# Side-chain chemistry of a minibinder for an archaeal ABC transporter ATP-binding protein

A surface that mixes charged and nonpolar side chains poses a double problem: a binder must cover the nonpolar patches without leaving buried charges unpaired. The site examined here, on an archaeal ABC transporter ATP-binding protein, was such a surface.

Target sequence: MQTQVPILSPSARVADLLGLLTVLYNSFEGKTDIYLLEKELEVDIDDFMPIVYAANTLGFVTIGDGDIIITDKGIEFLKGNIRKRKELLRESLHKIEPFATAKELGKFKIEELLRKLEEKGITAYSGPTGYHDLQVILAEWGVYSGFLKLIDDEYEVTIS

Starting minibinder, 86 residues: SALNNPNLTKLQRIRLQHLVETILDVARKNGLDAEEIESFFEAYSLDTVEEKIEELARRAKSEEARKAYERMLRRLRLHMELEAQQ

Here is the predicted structure of the unmutated complex.
């Protein structure tokens, strides 16, 4: 097992999580071979696997022996209204970077979060687009779910 | 039109539906006309929807309404940016 918290790819979007769960539940009755799910979603492997890792880390699916299986939490996310979906994300985001580190900081500007991630050896956001990628992730996942709020260019974690 | 585009893949359609759901949630929470905004997505391209929401922001009668329209615009623009990178 890795000793480091999993890292959310800049390419992973909340809507892709929803799409993965929708197809898994509706087309495969909640369980299938991972490669069959990729084929049905019509995404290439480099865009697909980050979504799978996020879904697994956040508790919406389990993965074993090449199979992917929706969890009860995944079904609740899929069948819930938008408020419920945001709630489930908000309660789970601490399990994945950059939100695990964001929670440690409590309040931060993007530059502070980026520096702290780099101190931990997390290089996913170190490229020339890293600032923008992080900004997108914080908006797409963090602000969307209510895990973060943004006030005057400063993010604040809203969960206890 | 955005919602009636027959060329969207399954995932692209889910992404668009998520965007629309998110924008309509902002509208409803702020007492704005979500049905009017939904009709834009049904009738127009995303570029035209952006123009329509910008017009609503300019005509907004309160600062709270204007801020809500600006939040919708940020979500819409982010979606269009990410789709253009595909």
């Amino acid at each position: 097992m890795q000793t480091q918290v999993p890292i959310l790819s800049p390419s992973a979007r909340v809507a892709d999580l929803l799409g993965l769960l929708t197809v898994l539940y509706n087309s495969f009755e909640g369980k299938t071979d991972i490669y069959l799910l990729e084929k049905e979603l019509e995404v290439d492997i480099d865009d697909f696997m980050p979504i799978v890792y996020a879904a697994n880390t956040l508790g919406f699916v389990t993965i074993g022996d090449g199979d992917i299986i929706i969890t009860d939490k995944g079904i609740e996310f899929l069948k819930g209204n938008i408020r419920k979906r945001k709630e489930l994300l908000r309660e789970s985001l601490h399990k994945i970077e950059p939100f695990a580190t964001a929670k440690e900081l409590g309040k931060f500007k993007i530059e502070e979060l980026l520096r702290k991630l780099e101190e931990k050896g997390i290089t996913a956001y170190s490229g020339p687009t890293g600032y923008h990628d992080l900004q997108v992730i914080l908006a797409e996942w963090g602000v969307y779910s209510g895990f973060l709020k943004l006030i005057d260019d400063e993010y604040e974690v809203t969960i206890s | 039109s955005a919602l009636n585009n027959p060329n969207l893949t399954k995932l692209q359609r889910i992404r668009l539906q998520h965007l629309v759901e998110t924008i309509l949630d902002v509208a409803r929470k702020n007492g704005l006309d979500a049905e009017e905004i939904e009709s834009f997505f049904e009738a127009y391209s995303l570029d035209t929807v952006e123009e329509k929401i910008e017009e609503l922001a300019r005509r907004a009668k309160s600062e709270e309404a204007r801020k809500a329209y600006e939040r919708m615009l940020r979500r819409l623009r982010l979606h269009m940016e990410l789709e253009a990178q595909q």

Nothing was measured experimentally, and all structures and effects on binding were computed predictions. Each variant was made from, and compared with, the best design so far, called the incumbent. Mutated residues always belong to the binder, and their contact partners to the target.

## The contact faces of helices 1 and 4

The first variant combined Ile14 to Phe and Glu21 to Asp in helix 1 with Glu81 to Val and Leu82 to Pro in helix 4. Ile14 had rested against target Leu18, Gly19 and Thr22, Glu21 against Ile82 and Arg85, Glu81 against His132, and Leu82 against Arg13 and Val136. The variant was predicted to be a much weaker binder. Val81 still met His132, but Phe14 lost Leu18, and Asp21 and Pro82 had no lasting partners. Aspartate was perhaps too short to reach Arg85, and proline may have distorted the helix.

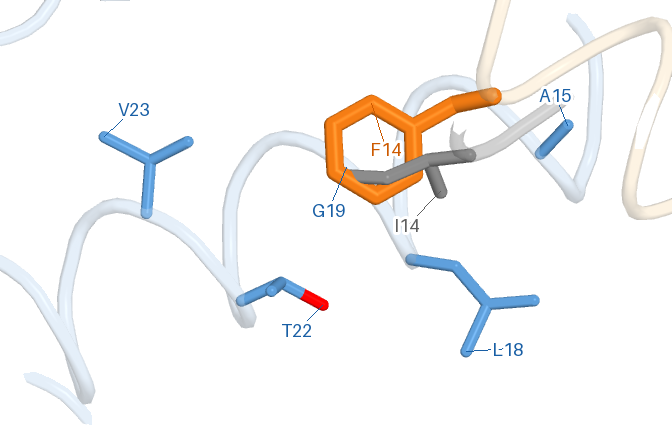
Ile14 to Phe near target Leu18, Gly19 and Thr22, with the old side chain gray, the new one orange and the target's residues blue. Dashes in these pictures mark polar contacts in a single prediction; some don't hold up in repeat predictions, and the text doesn't count them.

Ile14 to Asn altered the same packing residue, alongside Gln86 to Ala at the terminus, which had grazed target Arg13. Where these mutations were made, modelled affinity slipped. Asn14 only brushed Ala15 and Gly19, Ala86 was unengaged, and binder Leu78 lost target Val136. A polar amide probably suited the isoleucine's patch poorly.

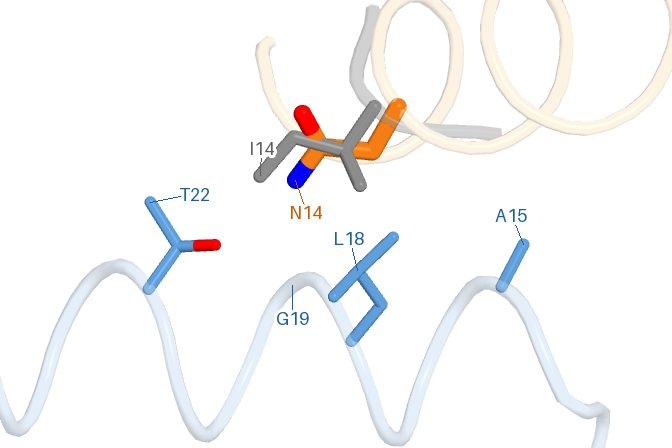
Ile14 to Asn beside target Ala15, Leu18, Gly19 and Thr22.

Leu11 to Ala, His18 to Tyr, Glu21 to Ala and Leu78 to Met came together. Leu11 had touched target Asp16, His18 had nestled among Val14, Ala15 and Tyr144, Glu21 had paired with Arg85, and Leu78 had covered Val136. The prediction was that binding would be severely compromised. No reliable pose emerged to explain this, although alanine could not have kept the salt bridge.

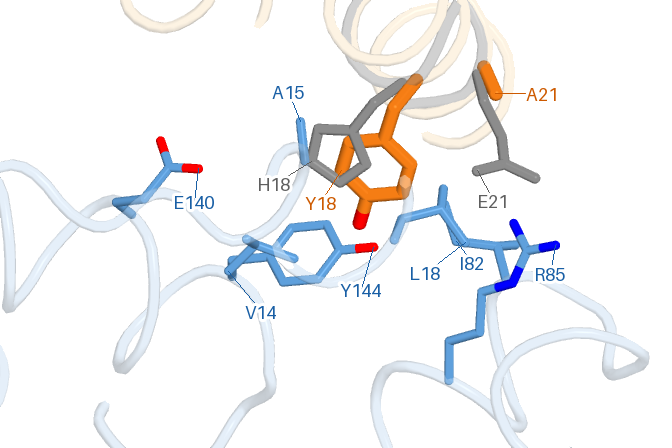
His18 to Tyr and Glu21 to Ala, overlaid on the incumbent's pose, near target Val14, Arg85 and Tyr144.

Arg75 to Lys and Glu83 to Gln changed helix 4, where Arg75 had bonded to target Glu140 and the Ala139 backbone, and Glu83 had formed a salt bridge with Arg13. In computed binding, the variant underperformed the incumbent. Neither new residue held a partner. Losing the charge opposite Arg13 was a plausible cause, though the mutations were not separated.

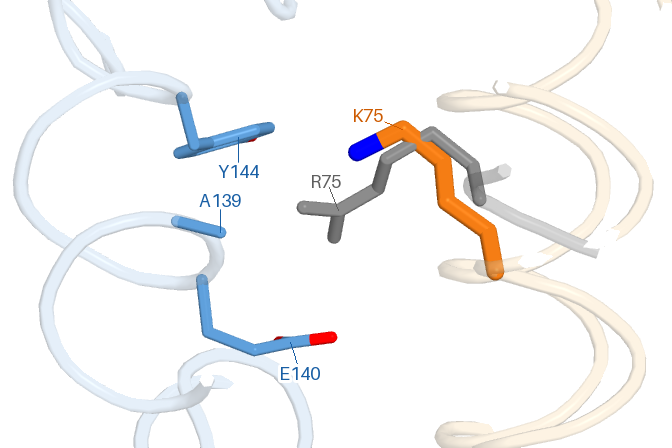
Arg75 to Lys beside target Ala139, Glu140 and Tyr144.

His79 to Gln replaced a residue without stable contacts, while Leu82 to Lys replaced the leucine lying on target Arg13 and Val136. The pair seemed highly unfavorable to predicted binding. The binder could not be placed with confidence, but lysine might have been repelled by Arg13.

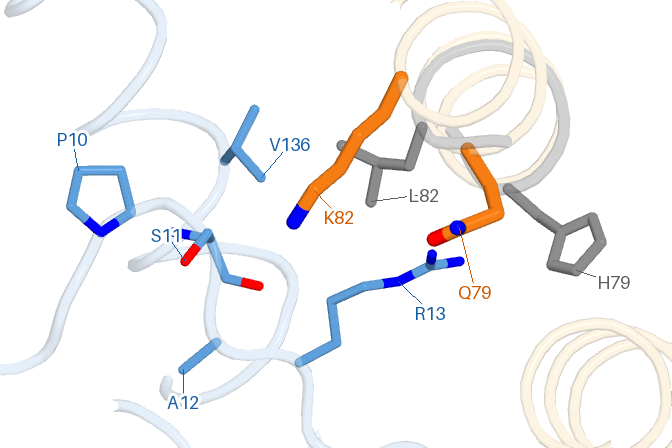
Leu82 to Lys and His79 to Gln, overlaid on the incumbent's pose, near target Arg13 and Val136.

Leu11 to Trp, His18 to Met, Thr22 to Ile and Leu82 to Asp all changed packing residues. Leu11 had met target Asp16, His18 and Thr22 had shared Tyr144, and Leu82 had spanned Arg13 and Val136. This variant was modelled as a far weaker binder. Its pose was uncertain, leaving the cause unresolved.

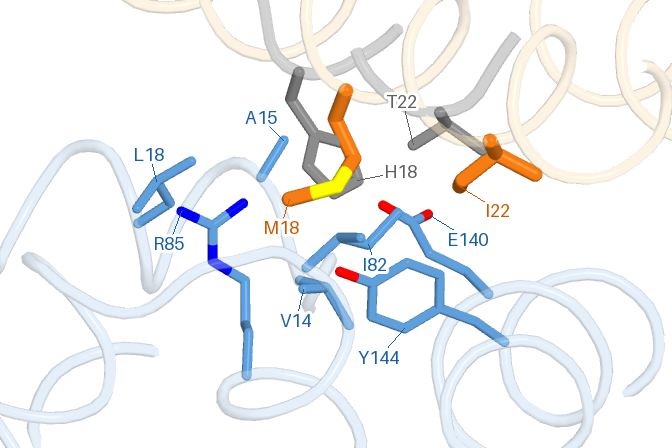
His18 to Met and Thr22 to Ile near target Val14, Ala15 and Tyr144.

Thr9 to Ile, in a loop skimming target Glu42, accompanied Ile14 to Ser, Leu82 to Tyr and Glu83 to Pro. Ile14 had covered the Leu18 patch, and the latter two residues had engaged Arg13. With these mutations, predicted affinity fell steeply. No dependable complex was obtained; lost nonpolar bulk at position 14 and a proline within helix 4 were both possible causes.

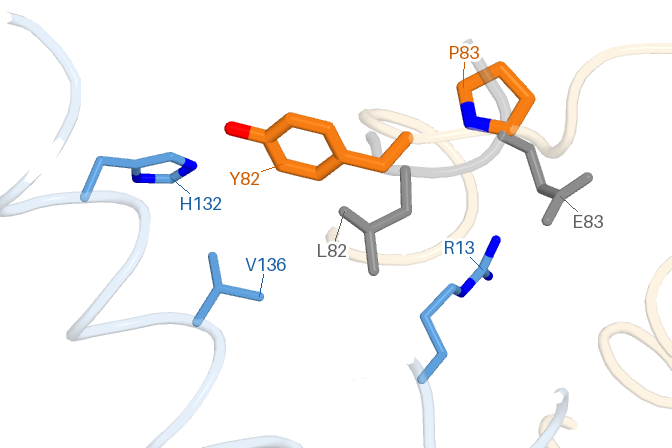
Leu82 to Tyr and Glu83 to Pro, overlaid on the incumbent's pose, near target Arg13, His132 and Val136.

## Around target His132, Val136 and Arg13

His79 to Tyr and Glu81 to Tyr placed phenol rings on helix 4, where His79 had lacked a partner and Glu81 had hydrogen-bonded to target His132. Binding was expected to improve, and this variant became the incumbent. Tyr81 kept the hydrogen bond and also lay against His132 and Val136, whereas Tyr79 merely grazed Arg13. Binder Leu78 gained target Ala139, while binder Leu82 lost Val136. The contacts suggested that Tyr81 helped by adding packing to a polar interaction, although it was not tested alone.

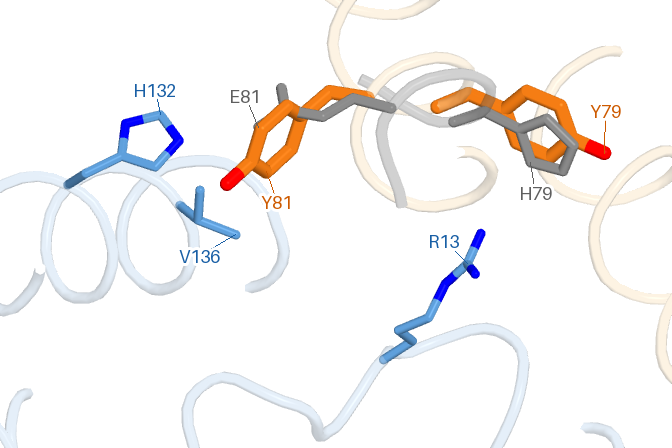
Glu81 to Tyr and His79 to Tyr beside target Arg13, His132 and Val136.

Leu82 to Ala and Glu83 to Tyr changed neighbors that met target Arg13, through packing and charge respectively. The variant's modelled binding fell far short of the new incumbent's. Its placement was unreliable, but a smaller side chain and a missing carboxylate could both have loosened the hold on Arg13.

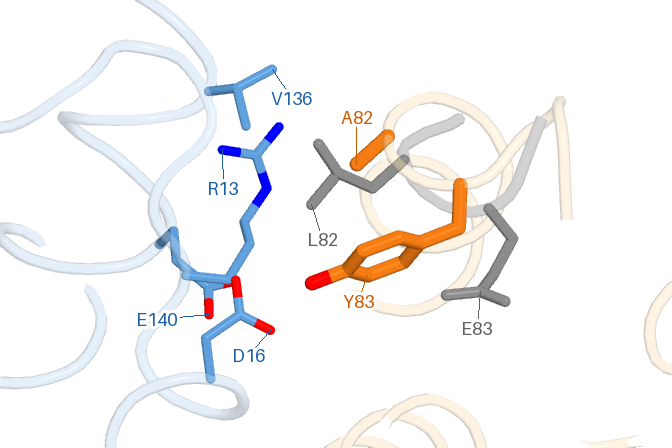
Leu82 to Ala and Glu83 to Tyr near target Arg13 and Val136.

Arg15 to Tyr was paired with Leu78 to Tyr. Arg15 had bridged to target Asp16 while touching Ala15 and the like-charged Arg13, and Leu78 had sat against Val136, Ala139 and Glu140. The combination appeared strongly unfavorable to computed binding. No trustworthy pose resulted, so the lost charge pair and crowding at position 78 remained conjectures.

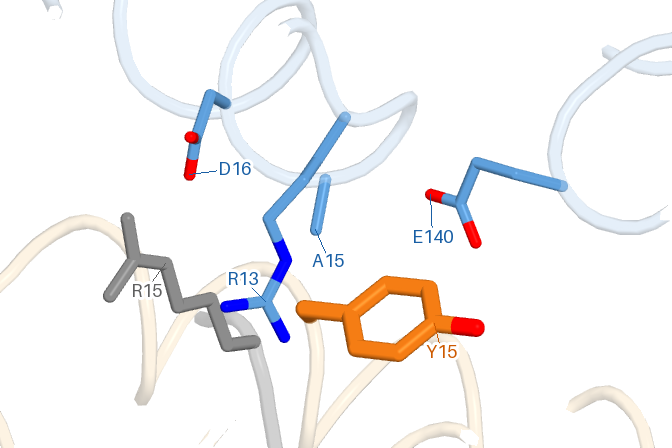
Arg15 to Tyr, overlaid on the incumbent's pose, near target Arg13, Ala15 and Asp16.

Another variant carried Glu21 to Tyr, Asp25 to His, Leu78 to Ala and Glu83 to Val. The acids had paired with target Arg85, Lys86 and Arg13, respectively, and Leu78 had covered the Val136 patch. It was predicted to bind much more weakly. Its pose was unsettled, but removing acids opposite basic residues while shrinking a nonpolar contact was probably costly.

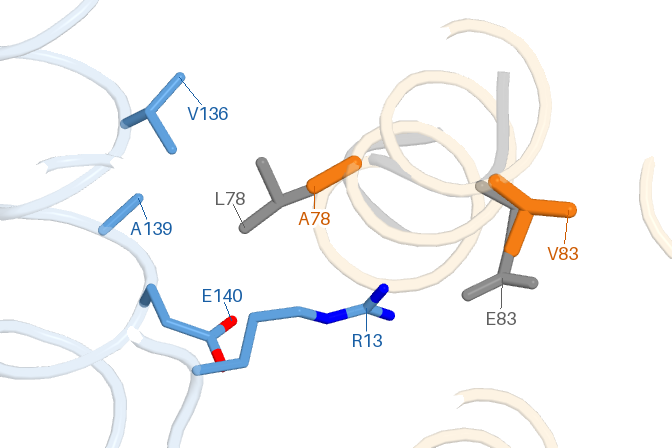
Leu78 to Ala and Glu83 to Val, overlaid on the incumbent's pose, near target Arg13, Val136 and Ala139.

Arg15 to His and Leu82 to Gln altered residues touching target Arg13, the arginine also pairing with Asp16. Here, computed affinity dropped sharply. His15 hydrogen-bonded to Arg13 and Asp16, and Gln82 still touched Arg13, but binder Leu11 lost Asp16, and binder Arg75 and Leu78 lost Ala139. Hydrogen bonds may have replaced the salt bridge poorly, or polarity at position 82 may have been responsible.

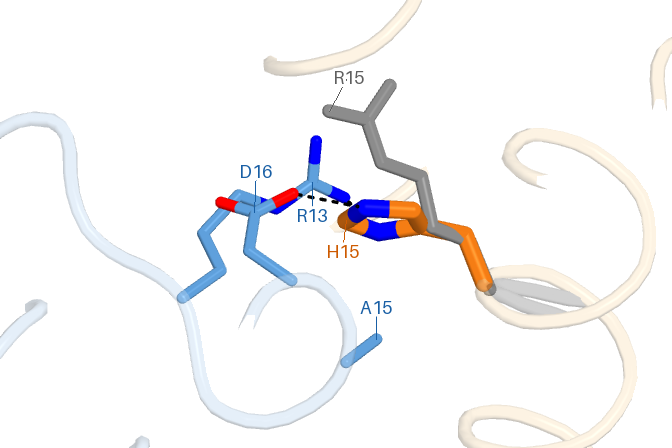
Arg15 to His beside target Arg13, Ala15 and Asp16.

## Around target Glu140 and Lys86

Leu8 to Met changed a loop residue with no regular partner, and Arg75 to Ile replaced the arginine bonded to target Ala139 and Glu140. Binding was predicted to improve, and both mutations were carried forward. Neither new residue engaged the target steadily, so the contacts did not explain the gain. The arginine's bonds were apparently dispensable, which pointed toward Glu83 to Gln as the liability in the earlier Lys75 variant.

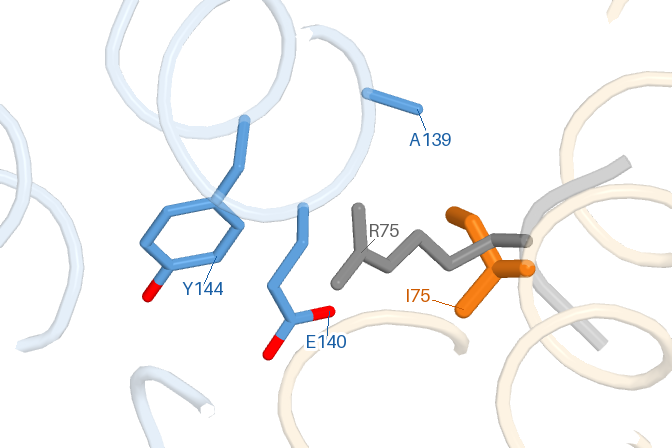
Arg75 to Ile beside target Ala139, Glu140 and Tyr144.

Leu24 to Val and Asp25 to Glu in helix 1 joined Arg71 to Glu and Met80 to Lys in helix 4. Asp25 had contacted target Ile82 and Lys86, Arg71 had brushed Val143 and Tyr144, and the others had no persistent contacts. In modelled binding, the variant outperformed the incumbent and replaced it. Glu25 preserved both the packing and the salt bridge, while the other new residues were unengaged. Glutamate's longer reach or greater helix propensity might have helped, but no new contact accounted for the result.

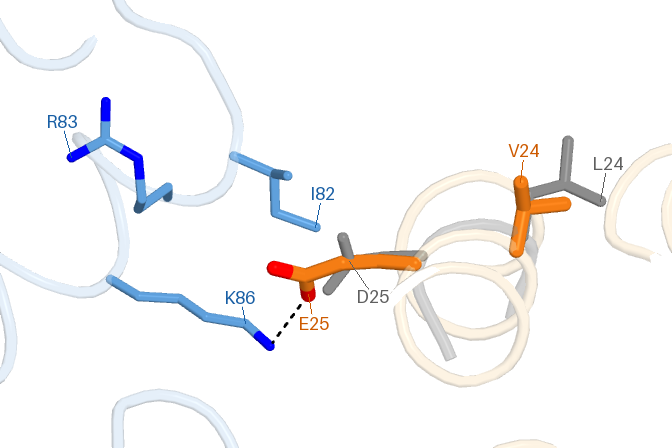
Asp25 to Glu and Leu24 to Val near target Ile82, Arg83 and Lys86.

## Around target Ala15

His18 to Met replaced the ring among target Val14, Ala15 and Tyr144, and Leu82 to Gln replaced the leucine against Arg13. Together they seemed very unfavorable to predicted binding. Yet Met18 retained the same neighbors, and Gln82 touched Arg13 and Val136 and hydrogen-bonded to Glu140. These contacts left the loss unexplained, although Gln82 had now appeared in two poor variants.

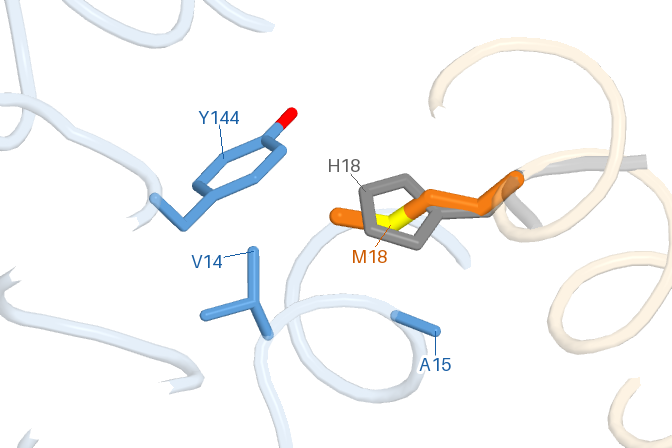
His18 to Met beside target Val14, Ala15 and Tyr144.

Arg15 to Leu and Tyr81 to Asp replaced the charged partner of target Asp16 and the ring against His132 and Val136. The variant was computed to be a far weaker binder. No convincing pose was found, but losing the salt bridge, the aromatic packing or both was a likely reason.

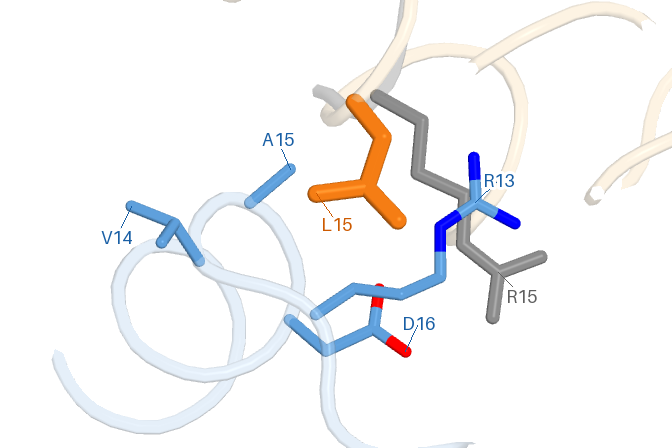
Arg15 to Leu, overlaid on the incumbent's pose, near target Arg13, Ala15 and Asp16.

## The interface as a whole

The best design carried Leu8 to Met, Leu24 to Val, Asp25 to Glu, Arg71 to Glu, Arg75 to Ile, His79 to Tyr, Met80 to Lys and Glu81 to Tyr. It was predicted to bind far better than the start, through a confidently modelled interface in which binder Gln86 also hydrogen-bonded to target Arg13 and the Ser11 backbone.

Final sequence: SALNNPNMTKLQRIRLQHLVETIVEVARKNGLDAEEIESFFEAYSLDTVEEKIEELARRAKSEEARKAYEEMLRILRLYKYLEAQQ

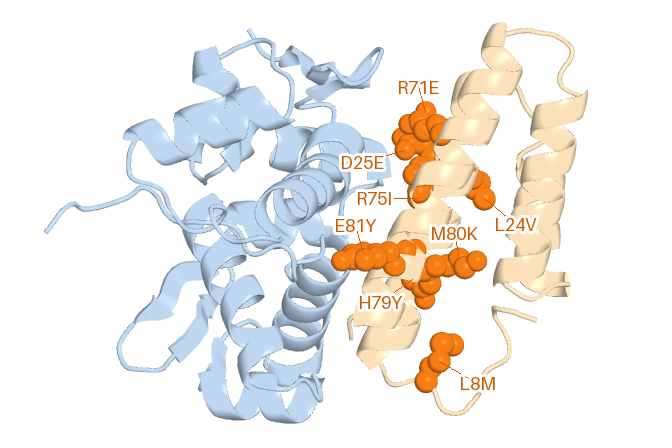
The final complex, with the target pale blue, the binder pale orange and side chains differing from the start as orange spheres.

On binder helix 1, the predictions favored complementary charges: Lys10 and Arg15 opposite target Glu40 and Asp16, and glutamates at 21 and 25 opposite Arg85 and Lys86. Among these, binder Leu11, Ile14, His18 and Thr22 supplied packing. On helix 4, they favored leucines at 78 and 82, a hydrogen-bonding aromatic ring at 81 against target His132, and an acid at 83 for Arg13, while position 75 needed no salt bridge.

The predictions argued against helical prolines, small polar residues at 14, and removing the charges at 15, 21 or 83. Every variant replacing binder Leu82 fared much worse. Because mutations always came in groups, each positional preference remained an inference.